User: What is the target, and where does the binder sit?

Advisor: It is an AsnC-family transcriptional regulator from Paracoccaceae, possibly a single domain. The nanobody covers a helix, loop and strand spanning target residues G53 to M73, plus nearby positions such as I11 and R25. All structures and binding outcomes here are computed, not measured.

User: These are the sequences, each numbered sequentially rather than by an antibody scheme.

Target: MNCVFVQFRCIPGTTYDVAAAIYDREVVSELYSTSGEYDLIAKVYIPEGEDVGHYLTENLFDVPGISRTLTTMTFKAF

Starting nanobody: QVQLVESGGGSVQAGGSLRLSCAASGYLSDDYIVGWFRQAPGKEREGVAALRTRRGRTYYADSVKGRFTVSLDNAKNTVYLQMNSLKPEDTALYYCAARELRILSYSGYEIKYYWGQGTQVTVSA

Backbone model:
Amino acid sequence: MNCVFVQFRCIPGTTYDVAAAIYDREVVSELYSTSGEYDLIAKVYIPEGEDVGHYLTENLFDVPGISRTLTTMTFKAF
Amino acid sequence: QVQLVESGGGSVQAGGSLRLSCAASGYLSDDYIVGWFRQAPGKEREGVAALRTRRGRTYYADSVKGRFTVSLDNAKNTVYLQMNSLKPEDTALYYCAARELRILSYSGYEIKYYWGQGTQVTVSA
């Protein structure tokens, strides 16, 4: 089972609220605050048969306060 | 271009109520996020409440849960914020904001927000 990583930048002042909303969706396996250009990174397993874009939109991207996203696909775990 | 027009701000005593309106015009898809941010003097802008138009999902800041209610009138393309049990700390400039939902990116995507001009809410002790 492969995962994707999603990084989120948040409107200033909203990061903790965004993180709580993402966590409450119960679809991320791990969620961290990060330094650098982005504020949060999530590890998300995409269910078999789901479209990546649709799944992320329906479960994560409709959280208000997100100002930038970057999705990183993975292909092989070592 | 999308335009957002707020109304309904004003002054009230603590414990009072106000209802803000945000009328949207111009083109947005049928599935977008619309809601309210606020900014008090000397503070950063913060999210207050929002909803997703197609799915009906709502979001509230912890500081306003149970006191504020966001709702949508699809026929009028208007979002409302009902603010009850107002406190002095709710005093701020309230902005209506909207954004598109399609934000998947493999190279980085800056989400476009459309902002109203803001409406002042002042709550006296």

What does L104V/S107Y/Y113K do to the binder?

Advisor: In CDR3, L104 touches target G53, F61 and T71, and S107 grazes R68 and L70. Y113 rests against target I11 and I66 and hydrogen-bonds to the G65 and I66 backbone. Predicted binding is far weaker, so the start remains the reference for comparison. No reliable pose emerges, leaving the cause uncertain.

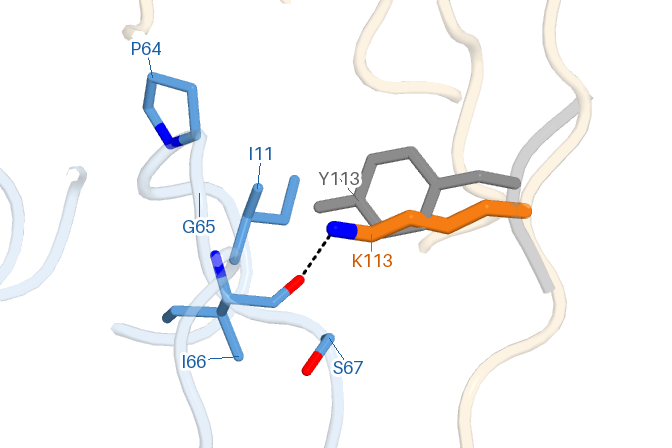
Y113K near target I11 and P64 to S67, with the old side chain gray, the new orange and target residues blue. In every panel, a dashed line is a polar contact in that particular model; the text goes by what most predictions agree on, which may be fewer bonds.

User: How about L101I/S107T/I111M?

Advisor: L101 touches target T57 and D62, and S107 makes only glancing contact. I111 lies along target I66 to R68, pairing backbones with S67. This is a better predicted binder and becomes the reference. I101 retains D62, T107 skims the strand, and M111 keeps the pairing while reaching F61. Flexible methionine may suit that hydrophobic surface, though binder I103 also shifts toward the target helix.

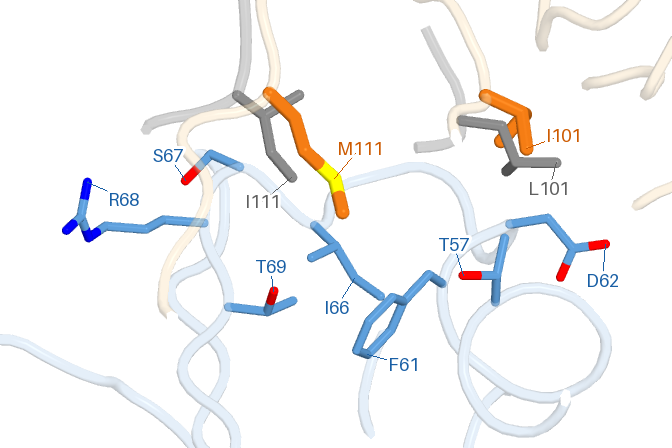
I111M and L101I near target T57, F61, D62 and I66 to T69.

User: What about R52Y/R55S/S105R?

Advisor: In CDR2, R52 forms salt bridges with target E58 and D62, and R55 with E58. S105 has no lasting contact. Predicted affinity is much lower. Y52 still touches D62, but S55 and R105 engage nothing steadily. Losing charge pairs on this acidic patch is the likely cost.

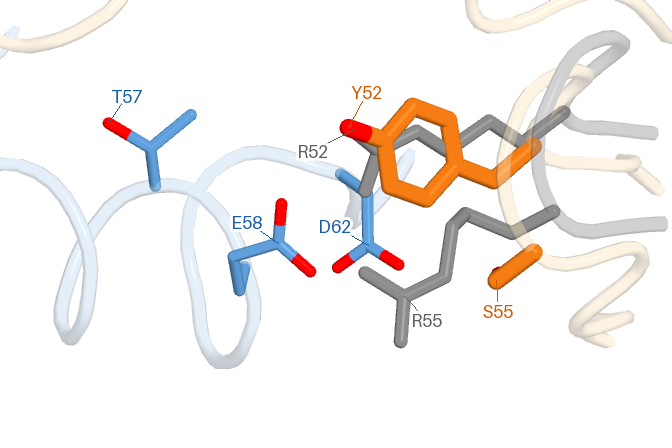
R52Y and R55S near target T57, E58 and D62.

User: And R55Y/R57D?

Advisor: R55 pairs with target E58. R57 lies against target R25, bridges to D62 and hydrogen-bonds to the E58 backbone. The predicted effect is negative. Y55 hardly reaches E58, and D57 puts a negative charge beside D62, probably replacing attraction with repulsion.

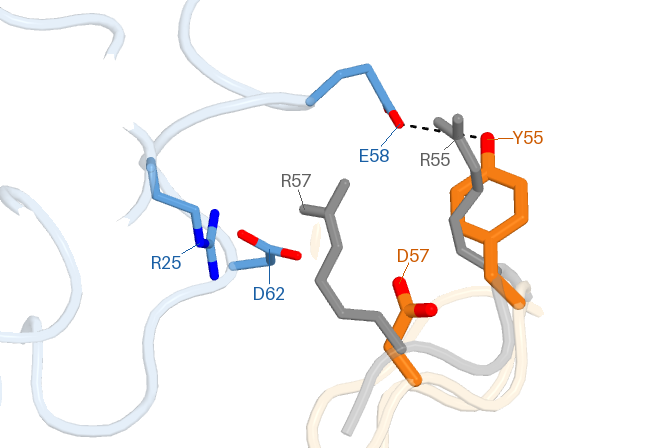
R57D and R55Y near target R25, E58 and D62.

User: What follows from R57G/R102T/M111Q?

Advisor: R57 has those same contacts, R102 brushes target T57, and M111 touches F61, I66 and S67. The result is a far poorer predicted binder. G57 loses its contacts, T102 remains marginal, and polar Q111 keeps the backbone pairing but leaves F61. Reduced burial at either 57 or 111 could be responsible.

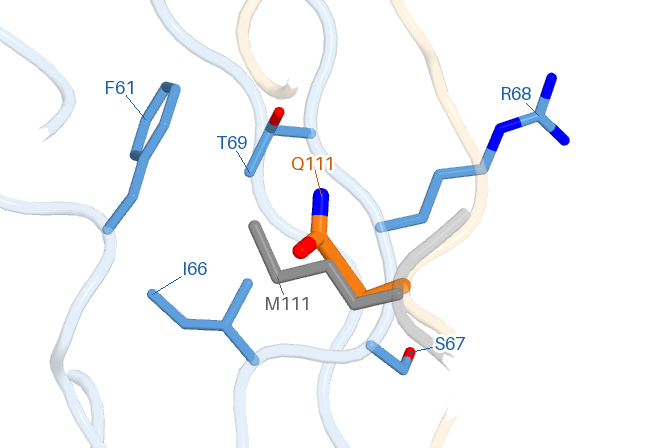
M111Q near target F61 and I66 to T69.

User: What does the round with I33L/G108E show?

Advisor: I33, in CDR1, touches target D62, while G108 only skirts R68 to L70. Predicted binding is stronger, and both substitutions enter the reference. L33 extends to target V63 and P64, E108 bridges to R68 and touches L70, and binder T107 now pairs backbones with T71. Added packing and charge pairing may both contribute.

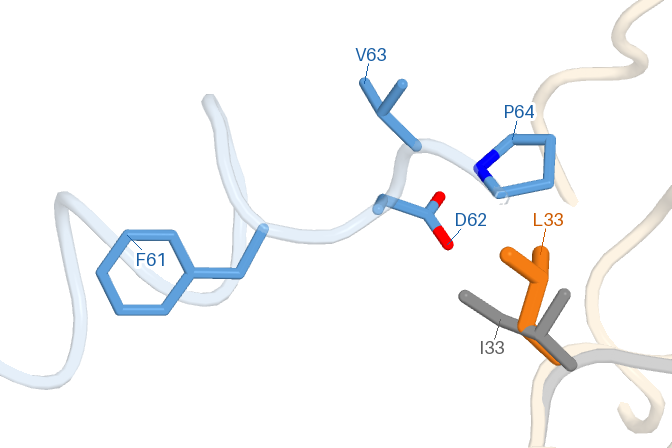
I33L near target F61 to P64.

User: How does Y59W/Y109N/Y113G fare?

Advisor: Y59 touches target A21 and P64. Y109 leans on target F61 and pairs backbones with T69, while Y113 covers I11, G65 and I66. Predicted affinity drops sharply. W59 keeps its partners, N109 trades F61 for another hydrogen bond to T69, and G113 has no steady contact. Removing the ring at 113 plausibly uncovers a hydrophobic patch.

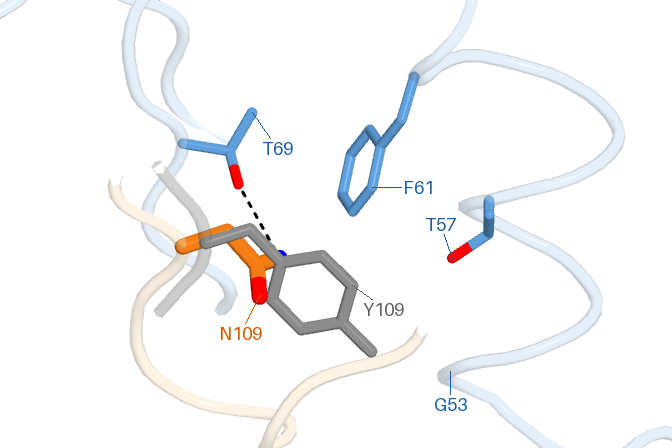
Y109N near target G53, T57, F61 and T69.

User: What happens with L33F/R52A/Y109R?

Advisor: L33 spans target D62 to P64, R52 bridges to E58 and touches D62, and Y109 meets F61 and T69. The predicted effect is strongly negative. F33 retains only P64, A52 loses the bridge, and R109 leaves F61. Binder R54 picks up E58, but T107 loses its backbone pairing. Several losses probably add up.

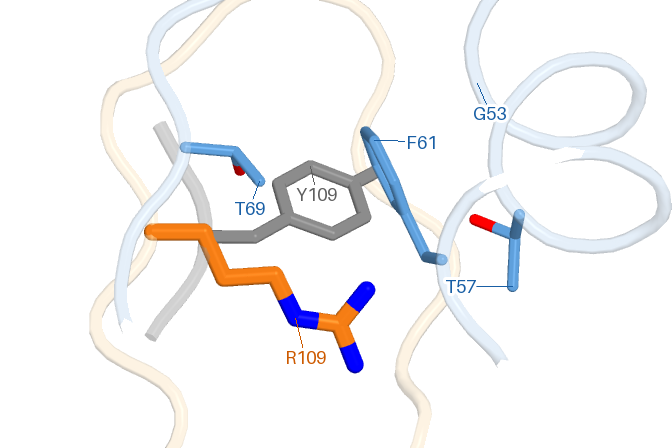
Y109R near target G53, T57, F61 and T69.

User: And L33V/I101S/T107L?

Advisor: L33 covers target D62 to P64, I101 lightly touches T57 and F61, and T107 both contacts T71 and pairs with its backbone. Predicted binding is much weaker. V33 gives up V63, S101 just grazes D62, and L107 keeps only the backbone bond. Small, polar serine may suit the F61 surroundings poorly, but these modest changes do not clearly explain the drop.

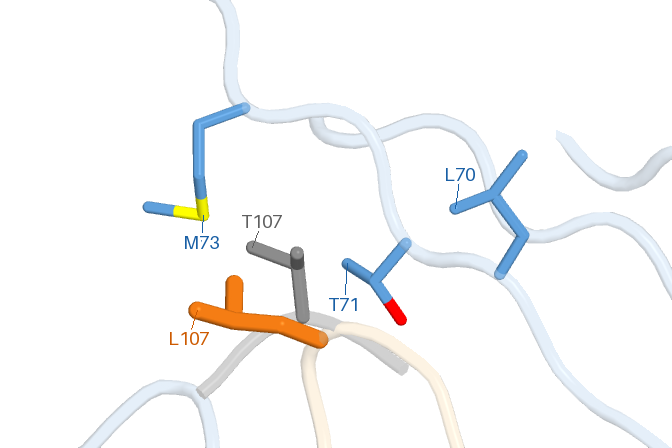
T107L near target L70, T71 and M73.

User: What about E108L/Y113W?

Advisor: E108 bridges to target R68 and touches L70. Y113 covers target I11, G65 and I66, with hydrogen bonds to their loop's backbone. Predicted affinity is about the same, and the reference stays. L108 lies against R68 and L70, while W113 keeps I11 and the I66 hydrogen bond and adds P64 and S67. Extra packing may offset the lost salt bridge.

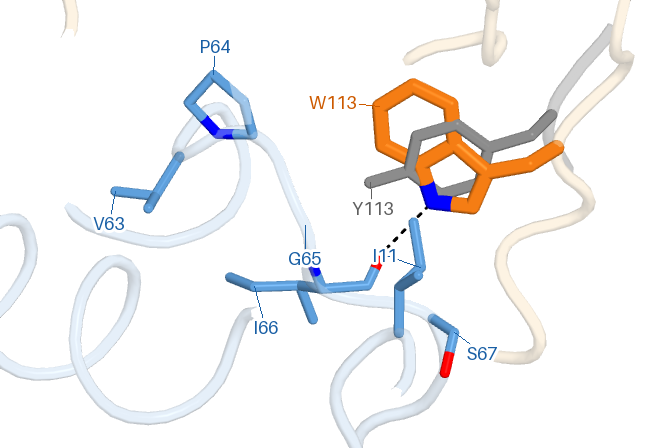
Y113W near target I11 and V63 to S67.

User: How does R57W/Y109D compare?

Advisor: In this reference, R57 rests against the like-charged target R25, and Y109 touches F61 and pairs with T69. The predicted effect is roughly neutral, so neither is kept. W57 contacts R25 and P64 without repulsion, while D109 keeps the pairing but loses F61. A gain at one position could mask a loss at the other.

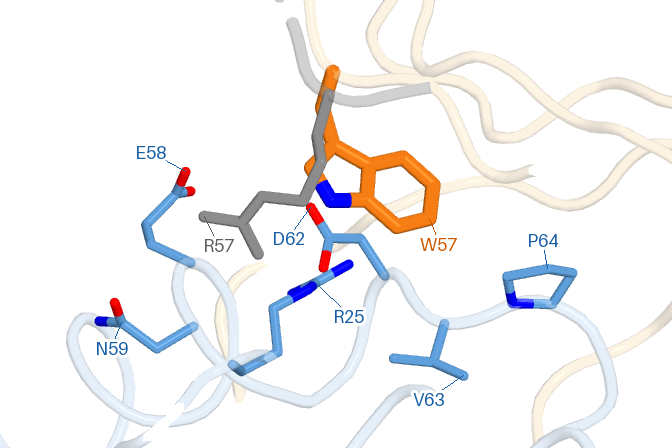
R57W near target R25, E58, N59 and D62 to P64.

User: And Y109F/Y113G?

Advisor: Y109 meets target F61 and T69, and Y113 covers I11, G65 and I66. This design is a much poorer predicted binder. F109 retains only the backbone pairing, and G113 again loses all steady contact. That suggests position 113 needs its ring, although F109 may share the blame.

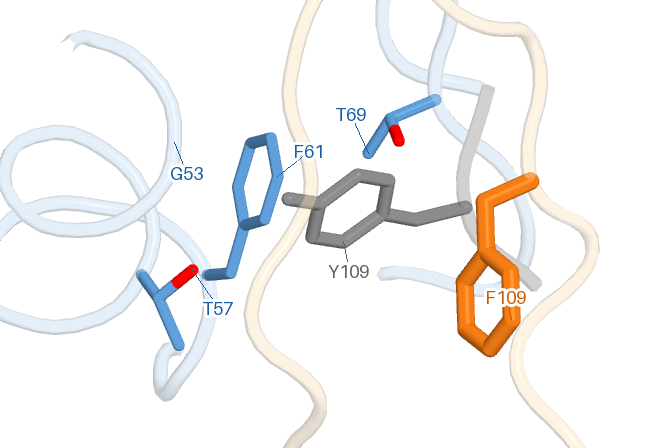
Y109F near target G53, T57, F61 and T69.

User: What comes of R57K/R99K?

Advisor: R57 lies against target R25, and R99, in CDR3, hydrogen-bonds to the F61 backbone. Predicted affinity is far lower. K57 keeps the repulsion without the packing, while K99 bonds to the F61 and V63 backbone. Binder A50 and Y59 both lose target P64, so the interface may loosen despite the conserved charges.

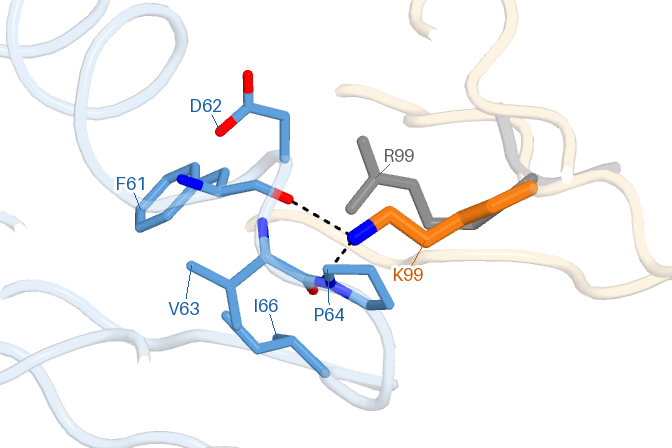
R99K near target F61 to P64 and I66.

User: What does L33V/R99Q do?

Advisor: L33 spans target D62 to P64, and R99 bonds to the F61 backbone. The predicted effect is positive, making this the new reference. V33 touches only D62, and Q99 preserves the hydrogen bond without a charge. Binder I101 gains target F61, while R52 and Y109 gain T57. The smaller side chains may let their neighbors settle closer. V33 also appeared in a much poorer predicted binder, so context seems to matter.

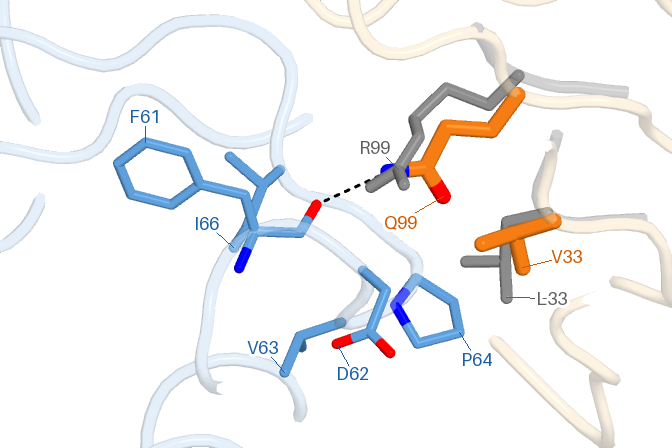
R99Q and L33V near target F61 to P64 and I66.

User: How about D30S/Y32V/Y109H?

Advisor: D30 and Y32, in CDR1, have no persistent target contacts. Y109 touches target T57 and F61 and pairs with T69. Predicted binding is weaker. S30 and V32 remain unengaged, and H109 loses T57. The smaller ring may fit less well, or CDR1 may lose internal support.

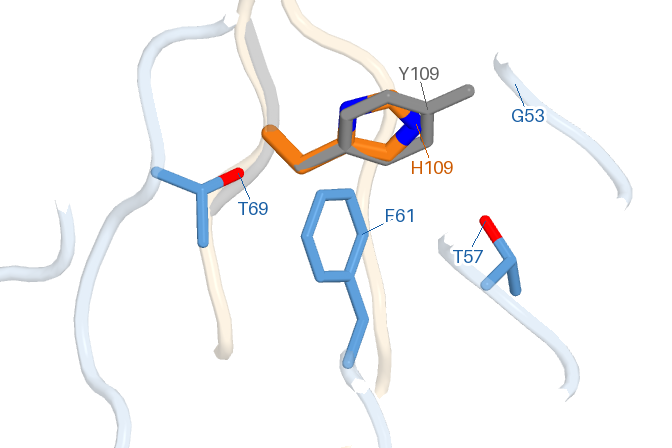
Y109H near target G53, T57, F61 and T69.

User: And Y109F/M111F?

Advisor: Y109 has those same partners, and M111 touches target F61, I66, S67 and T69. Predicted affinity falls steeply. Both phenylalanines keep the contacts and F111 adds R68, so their contacts do not explain it. Binder I101 loses target F61 and Y106 loses M73, perhaps because the rigid ring at 111 displaces the loop.

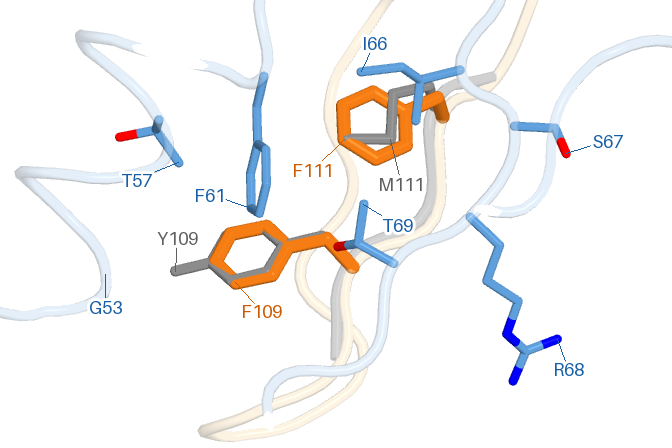
M111F and Y109F near target G53, T57, F61 and I66 to T69.

User: Which design is best overall?

Advisor: The one carrying I33V/R99Q/L101I/S107T/G108E/I111M. It is a far better predicted binder than the start, with a confidently modelled interface.

Final nanobody: QVQLVESGGGSVQAGGSLRLSCAASGYLSDDYVVGWFRQAPGKEREGVAALRTRRGRTYYADSVKGRFTVSLDNAKNTVYLQMNSLKPEDTALYYCAAQEIRILSYTEYEMKYYWGQGTQVTVSA

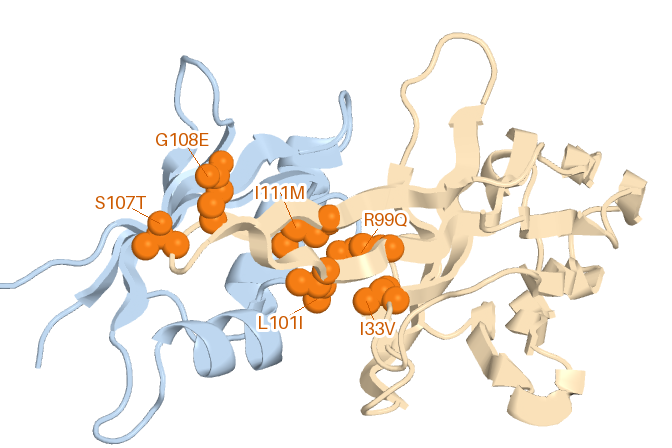
The final complex, with the target pale blue, the binder pale orange and side chains that differ from the start as orange spheres.

User: What does this target want from a binder?

Advisor: The predictions favor a CDR3 that pairs with the target strand, through binder 107 to T71, 109 to T69 and 111 to S67. Around target F61 they favor isoleucine at binder 101, tyrosine at 109 and flexible methionine at 111, with glutamine at 99 bonding to the backbone. Binder 113 suits a large aromatic over target I11, and 108 takes glutamate or leucine beside R68 and L70. Arginines at binder 52 and 55 complement target E58 and D62, 57 takes arginine or tryptophan, and 33 suits an aliphatic residue.

They disfavor stripping the CDR2 arginines, placing an acid beside target D62, glycine or lysine at binder 113, and glutamine or phenylalanine at 111. Every round combines substitutions, so each single-position preference remains an inference.